# Substitutions in a minibinder against N-acetylmuramoyl-L-alanine amidase

The target is N-acetylmuramoyl-L-alanine amidase.

Target sequence: MKVALVIGHTKTKDKGAFSNQLRQTEFDYNLQVAEALKAINPSMFDIYTHEIQDYYQRQKGMAYKLNQKTYDLVIEMHFNSASVTANGTETLYYFNSKKGKEYAEILSKKISEDFGTKLRGVNGAKALVNKNDRGYWFVYLPKAPAVMLEPFFGSNPAEAEKFKDVSKYARSIYNAILKFK

Starting binder sequence: NKILDEIDELFAEIDDGLDDAMAKTKQALNDAEKSGNKRMARRARELARVLFRRRNRSRRAQRMVQRMM

All structures and binding outcomes here are computed predictions, and none comes from a laboratory measurement.

## Round 1: p.Glu9Gln

Glu9, in the binder's first helix, forms a salt bridge with target Lys118. Does p.Glu9Gln weaken the predicted interaction?

Yes, it is predicted to be weaker, so the starting design stays. The variant cannot be placed reliably on the target, but glutamine keeps glutamate's size without its charge, which suggests that the attraction to Lys118 matters.

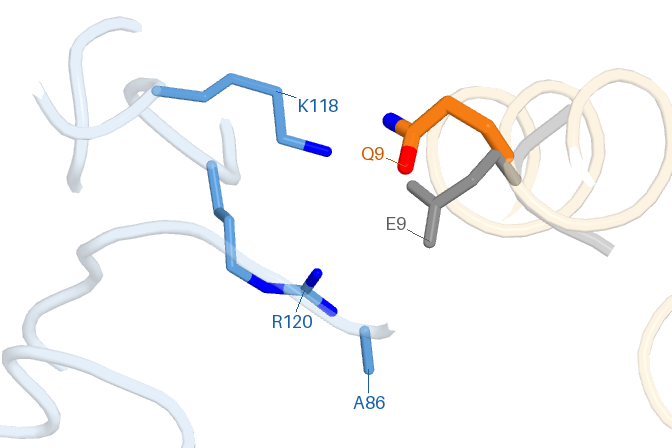
The p.Glu9Gln site, with the old side chain in gray, the new one in orange, and target Ala86, Lys118 and Arg120 in blue. The close-ups each come from a single predicted structure, whose polar contacts are dashed; the text counts only contacts that most of the models share.

## Round 2: p.Asp5Ala

Binder Asp5, early in the first helix, only grazes target Thr85. What does p.Asp5Ala do to predicted affinity?

It lowers predicted affinity and is set aside. The model settles on no dependable arrangement for the variant, and so faint an original contact does not explain the loss.

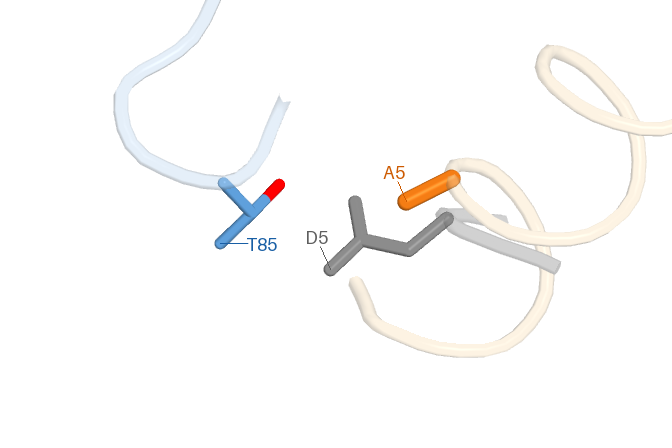
The p.Asp5Ala site beside target Thr85.

## Round 3: p.Asp16Trp, p.Gln27Asn and p.Arg55Thr

Binder Asp16 forms a salt bridge with target Lys126, rests against Gly121 and hydrogen-bonds to its backbone, all near the target's like-charged Glu90. Binder Gln27 hydrogen-bonds to the backbone of target Phe95, and Arg55, in the binder's second helix, pairs with target Asp133. Were the binder to carry p.Asp16Trp, p.Gln27Asn and p.Arg55Thr, how would it fare?

Likely worse than the best design so far. No trustworthy complex emerges, and with several polar contacts at risk together, the blame cannot be assigned to one substitution.

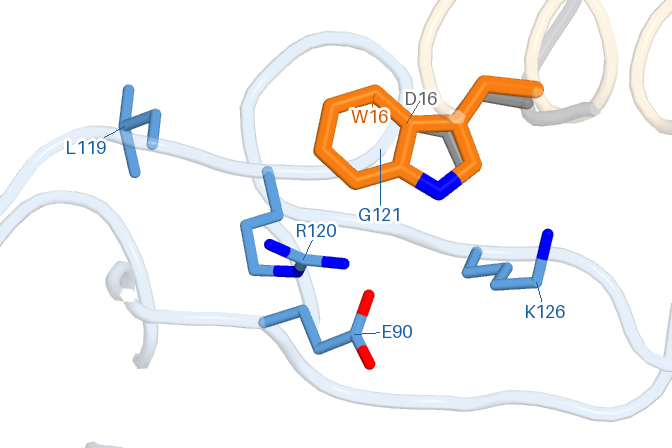
The p.Asp16Trp site, overlaid on the earlier design's pose, with target Glu90, Arg120, Gly121 and Lys126.

## Round 4: p.Asp16Glu, p.Asp19Glu and p.Gln27Lys

Binder Asp16 and Asp19 both form salt bridges with target Lys126, while binder Gln27 bonds to the backbone of target Phe95. Which is predicted to bind more tightly, the best design so far or a variant with p.Asp16Glu, p.Asp19Glu and p.Gln27Lys?

The prediction favors the best design so far. The variant's contacts are uncertain. Its longer acids keep their charge but may fit poorly, or the new lysine may be responsible.

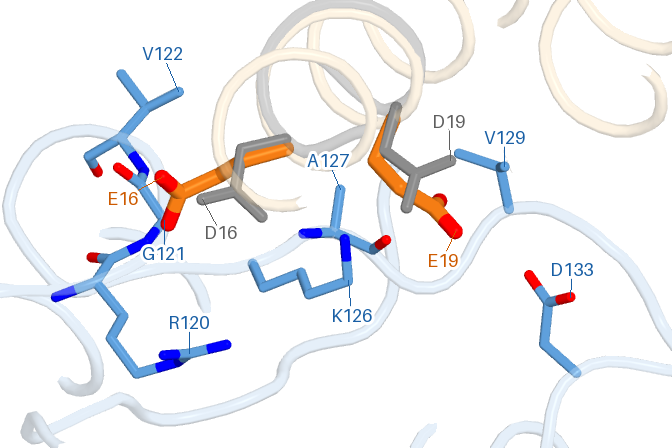
The p.Asp16Glu and p.Asp19Glu sites, overlaid on the earlier design's pose, with target Gly121, Lys126, Ala127 and Val129.

## Round 5: p.Asp20Glu

Binder Asp20, in the first helix, lies against target Val122. Does p.Asp20Glu weaken the modelled interaction?

Yes, it weakens in the model, which finds no convincing placement for the variant. Since the charge is unchanged, the extra length of glutamate may be awkward beside this target loop.

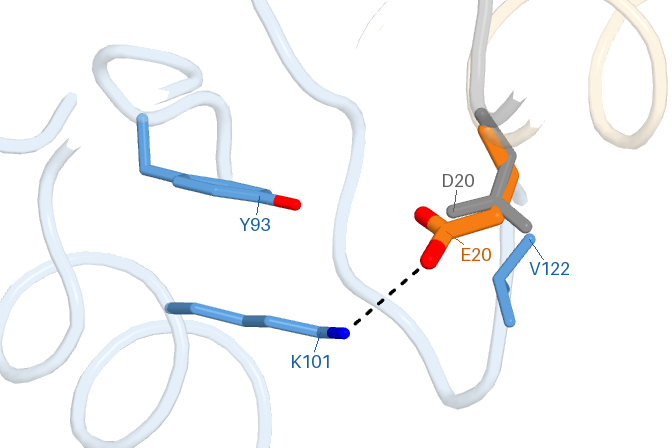
The p.Asp20Glu site with target Tyr93, Lys101 and Val122.

## Round 6: p.Glu9Ala, p.Asp16Ala and p.Arg55Met

Binder Glu9, Asp16 and Arg55 form salt bridges with target Lys118, Lys126 and Asp133, respectively. What do p.Glu9Ala, p.Asp16Ala and p.Arg55Met together do to computed affinity?

Computed affinity falls, and the binder's position becomes unclear. Removing three charge pairs spread over both helices is a plausible cause, although their separate costs cannot be read from this round.

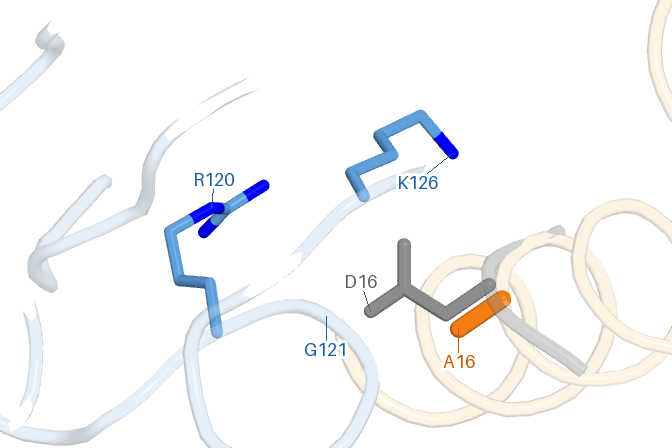
The p.Asp16Ala site, overlaid on the earlier design's pose, with target Arg120, Gly121 and Lys126.

## Round 7: p.Asp16His

Binder Asp16 sits near the negative charge of target Glu90 while engaging target Gly121 and Lys126. How would a binder with p.Asp16His alone fare against the best design so far?

It is expected to bind less well, and its contacts cannot be resolved. A mostly neutral histidine should ease any repulsion from Glu90, but that apparently does not repay the loss of a small acid suited to Lys126 and the Gly121 backbone.

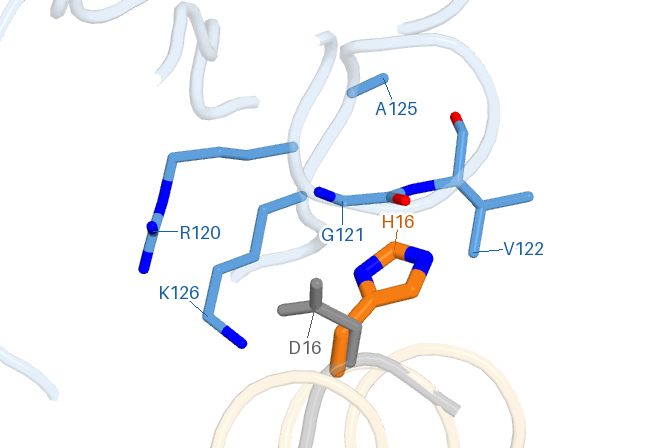
The p.Asp16His site, overlaid on the earlier design's pose, with target Arg120, Gly121, Val122 and Lys126.

## Round 8: p.Asp16Tyr

The substitution p.Asp16Tyr puts an aromatic ring where the binder's aspartate meets target Gly121 and Lys126. Which binds more tightly in the model, this variant or the best design so far?

The best design so far has the tighter predicted binding. The variant has no reliable bound arrangement. Like histidine, tyrosine adds bulk and removes the negative charge, and either change could account for the result.

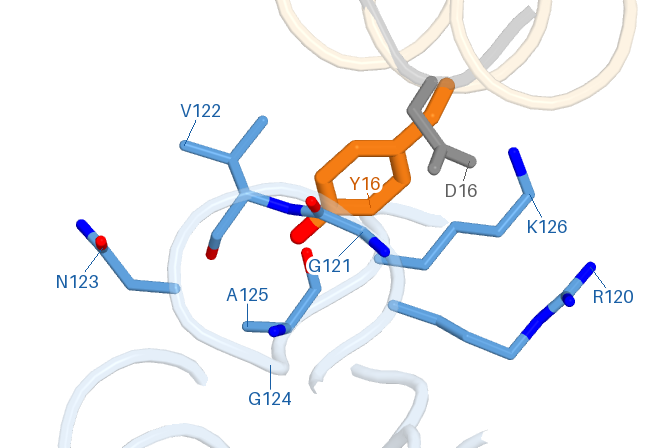
The p.Asp16Tyr site, overlaid on the earlier design's pose, with the target stretch from Arg120 to Lys126.

## Round 9: p.Gly17Tyr, p.Asn30Gln and p.Asn56Asp

Binder Gly17 and Asn56, on the first and second helices, make no lasting contact with the target, and binder Asn30 just brushes target Phe95 and Asn96. Do p.Gly17Tyr, p.Asn30Gln and p.Asn56Asp weaken the predicted interaction?

Yes, the prediction is for weaker binding, with the geometry left in doubt. The sparse original contacts do not explain why.

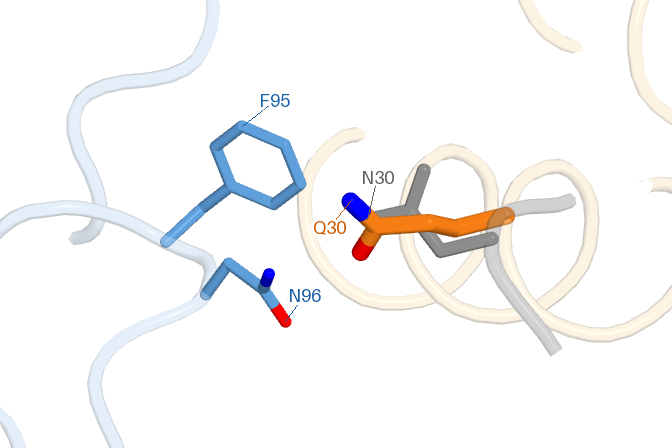
The p.Asn30Gln site with target Phe95 and Asn96.

## Round 10: p.Asp20Ala

With p.Asp20Ala, the binder side chain resting on target Val122 shrinks to a methyl group. What does this do to predicted affinity?

Predicted affinity drops, so the starting design remains the best design so far. The variant cannot be positioned with confidence. Since glutamate also does worse here, aspartate may offer a reach that neither the longer nor the shorter side chain matches.

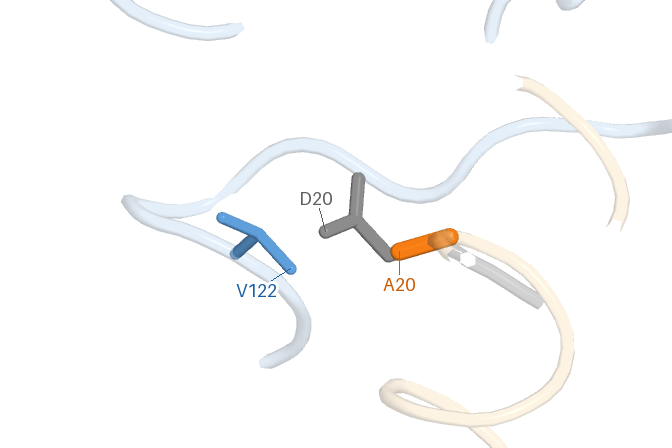
The p.Asp20Ala site beside target Val122.

## Round 11: p.Asp19Thr

Binder Asp19 forms a salt bridge with target Lys126, as do its first-helix neighbors Asp15 and Asp16. Were the binder to carry p.Asp19Thr, how would it fare?

Far better, according to the prediction, and this variant becomes the best design so far. Thr19 nestles against Lys126 and Ala127 in a target strand, and binder Lys26 gains packing against target Val129. With two other acids already serving Lys126, a third may add little while crowding like charges together. Threonine probably suits this spot because it is uncharged and offers a methyl group for packing.

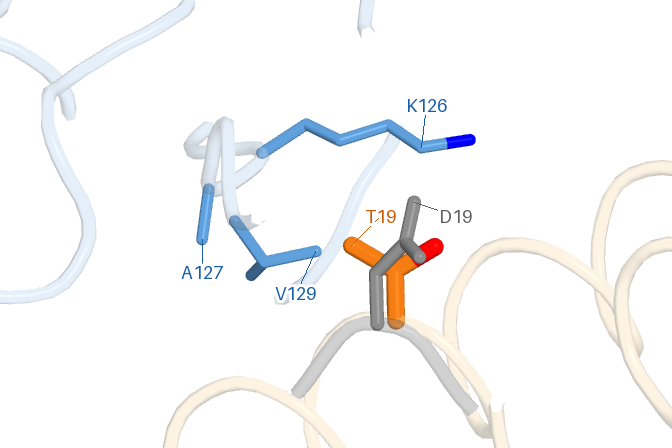
The p.Asp19Thr site with target Lys126, Ala127 and Val129.

## Round 12: p.Met22Ile

Binder Met22, one helical turn beyond Thr19, leans on target Val129. Which is expected to bind more tightly, the best design so far or the same design with p.Met22Ile?

The p.Met22Ile variant is predicted to bind more tightly and is carried forward. Ile22 still meets Val129, and binder Phe52 now does too, while binder Lys26 gives up its packing there and a hydrogen bond to target Asn130. The shorter, branched isoleucine may let the nonpolar side chains of both helices close around the valine.

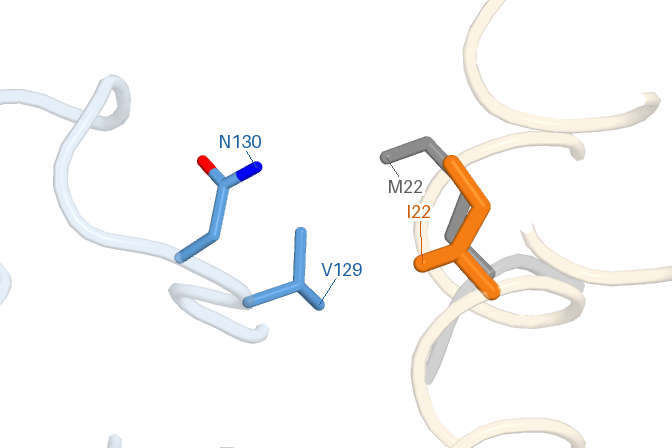
The p.Met22Ile site with target Val129 and Asn130.

## Round 13: p.Ala12Gln, p.Asp15Glu and p.Asp20Trp

Binder Ala12 skims target Arg120, binder Asp15 pairs with target Lys126, and binder Asp20 contacts target Val122. Do p.Ala12Gln, p.Asp15Glu and p.Asp20Trp weaken the computed interaction?

Yes, it is computed to be far weaker, and none of them is kept. No credible placement is found. All three enlarge side chains along the first helix, so crowding is a reasonable guess, though no single culprit is isolated.

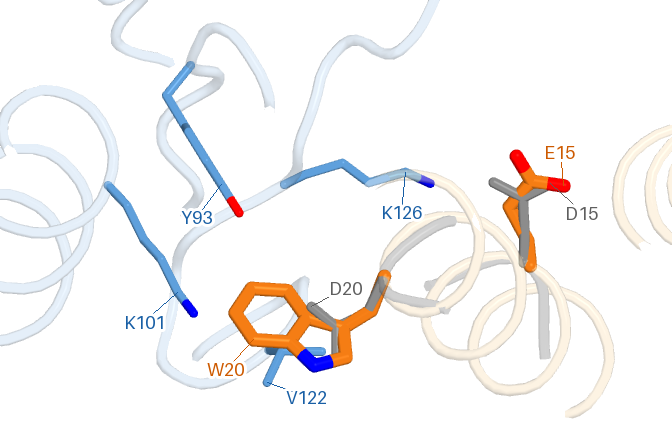
The p.Asp20Trp and p.Asp15Glu sites, overlaid on the earlier design's pose, with target Tyr93, Lys101, Val122 and Lys126.

## Round 14: p.Asp16Gly, p.Ala23Ile and p.Asn30His

Binder Asp16 engages target Gly121 and Lys126. Binder Ala23 lightly touches target Phe95, Ala127 and Val129, and binder Asn30 grazes target Phe95 and Asn96. What do p.Asp16Gly, p.Ala23Ile and p.Asn30His do to predicted affinity?

They lower predicted affinity sharply and are dropped. The complex is too uncertain to inspect. Glycine removes a salt-bridging acid and may loosen the helix, but the larger residues at 23 and 30 could also contribute.

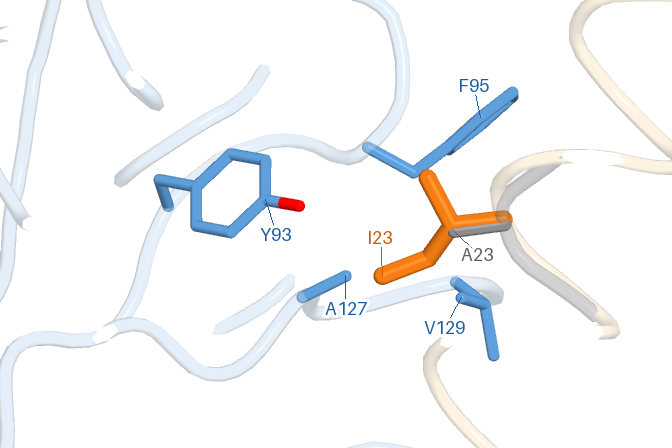
The p.Ala23Ile site, overlaid on the earlier design's pose, with target Tyr93, Phe95, Ala127 and Val129.

## Round 15: p.Ala23Met

Binder Ala23 faces the nonpolar target residues Phe95, Ala127 and Val129, making only slight contact. How would the binder fare with p.Ala23Met alone?

It is predicted to fare far worse than the best design so far, so alanine stays. Met23 does press against Phe95 and Ala127, binder Glu9 gains a salt bridge with target Arg120, and binder Lys24 is no longer close to the like-charged target Lys101. These seemingly favorable changes do not explain the result. One possibility is that the helix needs a small residue here to seat properly.

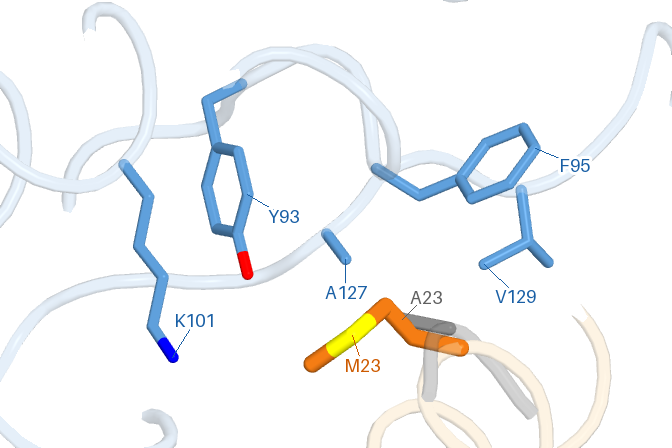
The p.Ala23Met site with target Tyr93, Phe95, Lys101, Ala127 and Val129.

## Round 16: p.Ala12Ser, p.Gln27Leu and p.Glu46Gln

In the best design so far, binder Gln27 only brushes target Phe95, Asn96 and Lys98. Binder Ala12 skims target Arg120, and Glu46, in the binder's second helix, has no persistent target contact. Which has the tighter predicted binding, this design or a variant with p.Ala12Ser, p.Gln27Leu and p.Glu46Gln?

The prediction favors the variant, and all three substitutions are kept. Leu27 settles against Phe95 and Asn96, while Ser12 still hardly reaches Arg120 and Gln46 finds no steady partner. Nonpolar leucine beside an aromatic ring is a plausible source of the gain, but the credit belongs to the group, since none is tested alone.

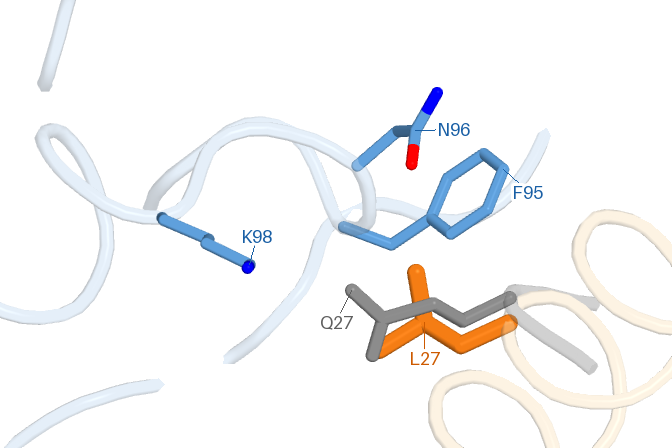
The p.Gln27Leu site with target Phe95, Asn96 and Lys98.

## Round 17: p.Asp5Ala

Binder Asp5 now lies against target Thr85 and hydrogen-bonds to it. Does p.Asp5Ala weaken the predicted interaction in this setting?

No, the predicted interaction is essentially unaffected, and the design keeps Asp5. Ala5 loses the hydrogen bond and scarcely meets Thr85. The same substitution does harm in round 2, so an interface improved elsewhere may depend less on this position.

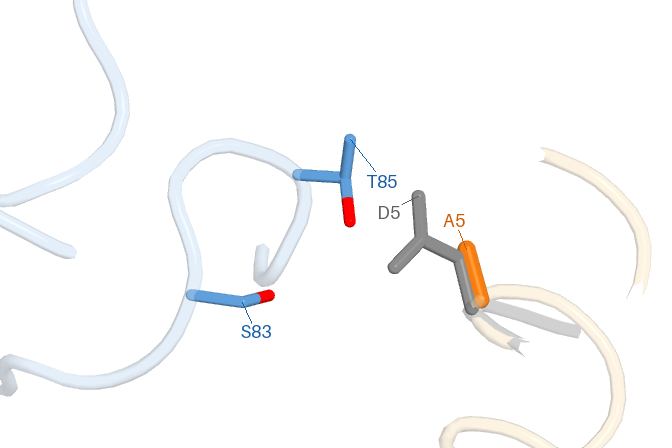
The p.Asp5Ala site with target Ser83 and Thr85.

## What this target wants from a binder

The best design overall carries p.Ala12Ser, p.Asp19Thr, p.Met22Ile, p.Gln27Leu and p.Glu46Gln. It is predicted to bind far better than the start, with a confidently modelled interface.

Its sequence is: NKILDEIDELFSEIDDGLTDAIAKTKLALNDAEKSGNKRMARRARQLARVLFRRRNRSRRAQRMVQRMM

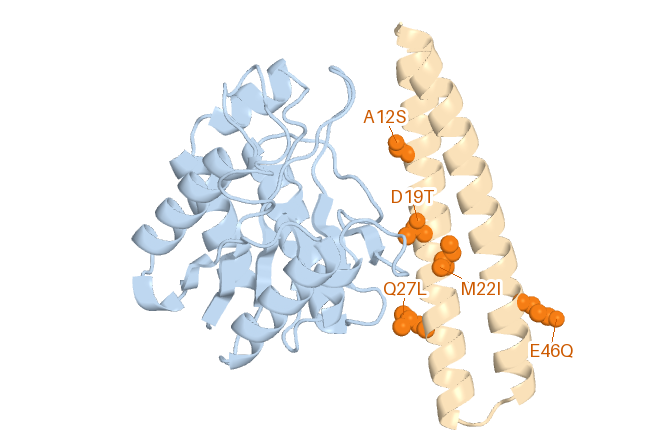
The whole final complex, with the target in pale blue, the binder in pale orange and the side chains that differ from the start as orange spheres.

The predictions favor a first helix that presents an acidic stretch followed by a more nonpolar one. Binder Glu9 pairs with target Lys118, and binder Asp15 and Asp16 pair with target Lys126. Asp16 also bonds to the backbone of target Gly121, and every variant replacing it ranks lower. At binder position 20, against target Val122, aspartate is preferred to both glutamate and alanine.

For packing, the model prefers compact, uncharged threonine at binder position 19, against target Lys126 and Ala127, which gives the largest gain. It also favors isoleucine at 22, beside target Val129. Binder Lys26 rests on target Phe95 and bonds to the Val129 backbone, and binder Leu27, supported only as part of a group, adds contact with Phe95. From the binder's second helix, aromatic Phe52 covers target Val129 and Asn130, while positively charged Arg55 and Arg59 pair with target Asp133.

The predictions argue against neutralizing binder Glu9, putting rings at position 16, or replacing the small Ala23 with a long side chain such as methionine, even when the model then shows extra contacts.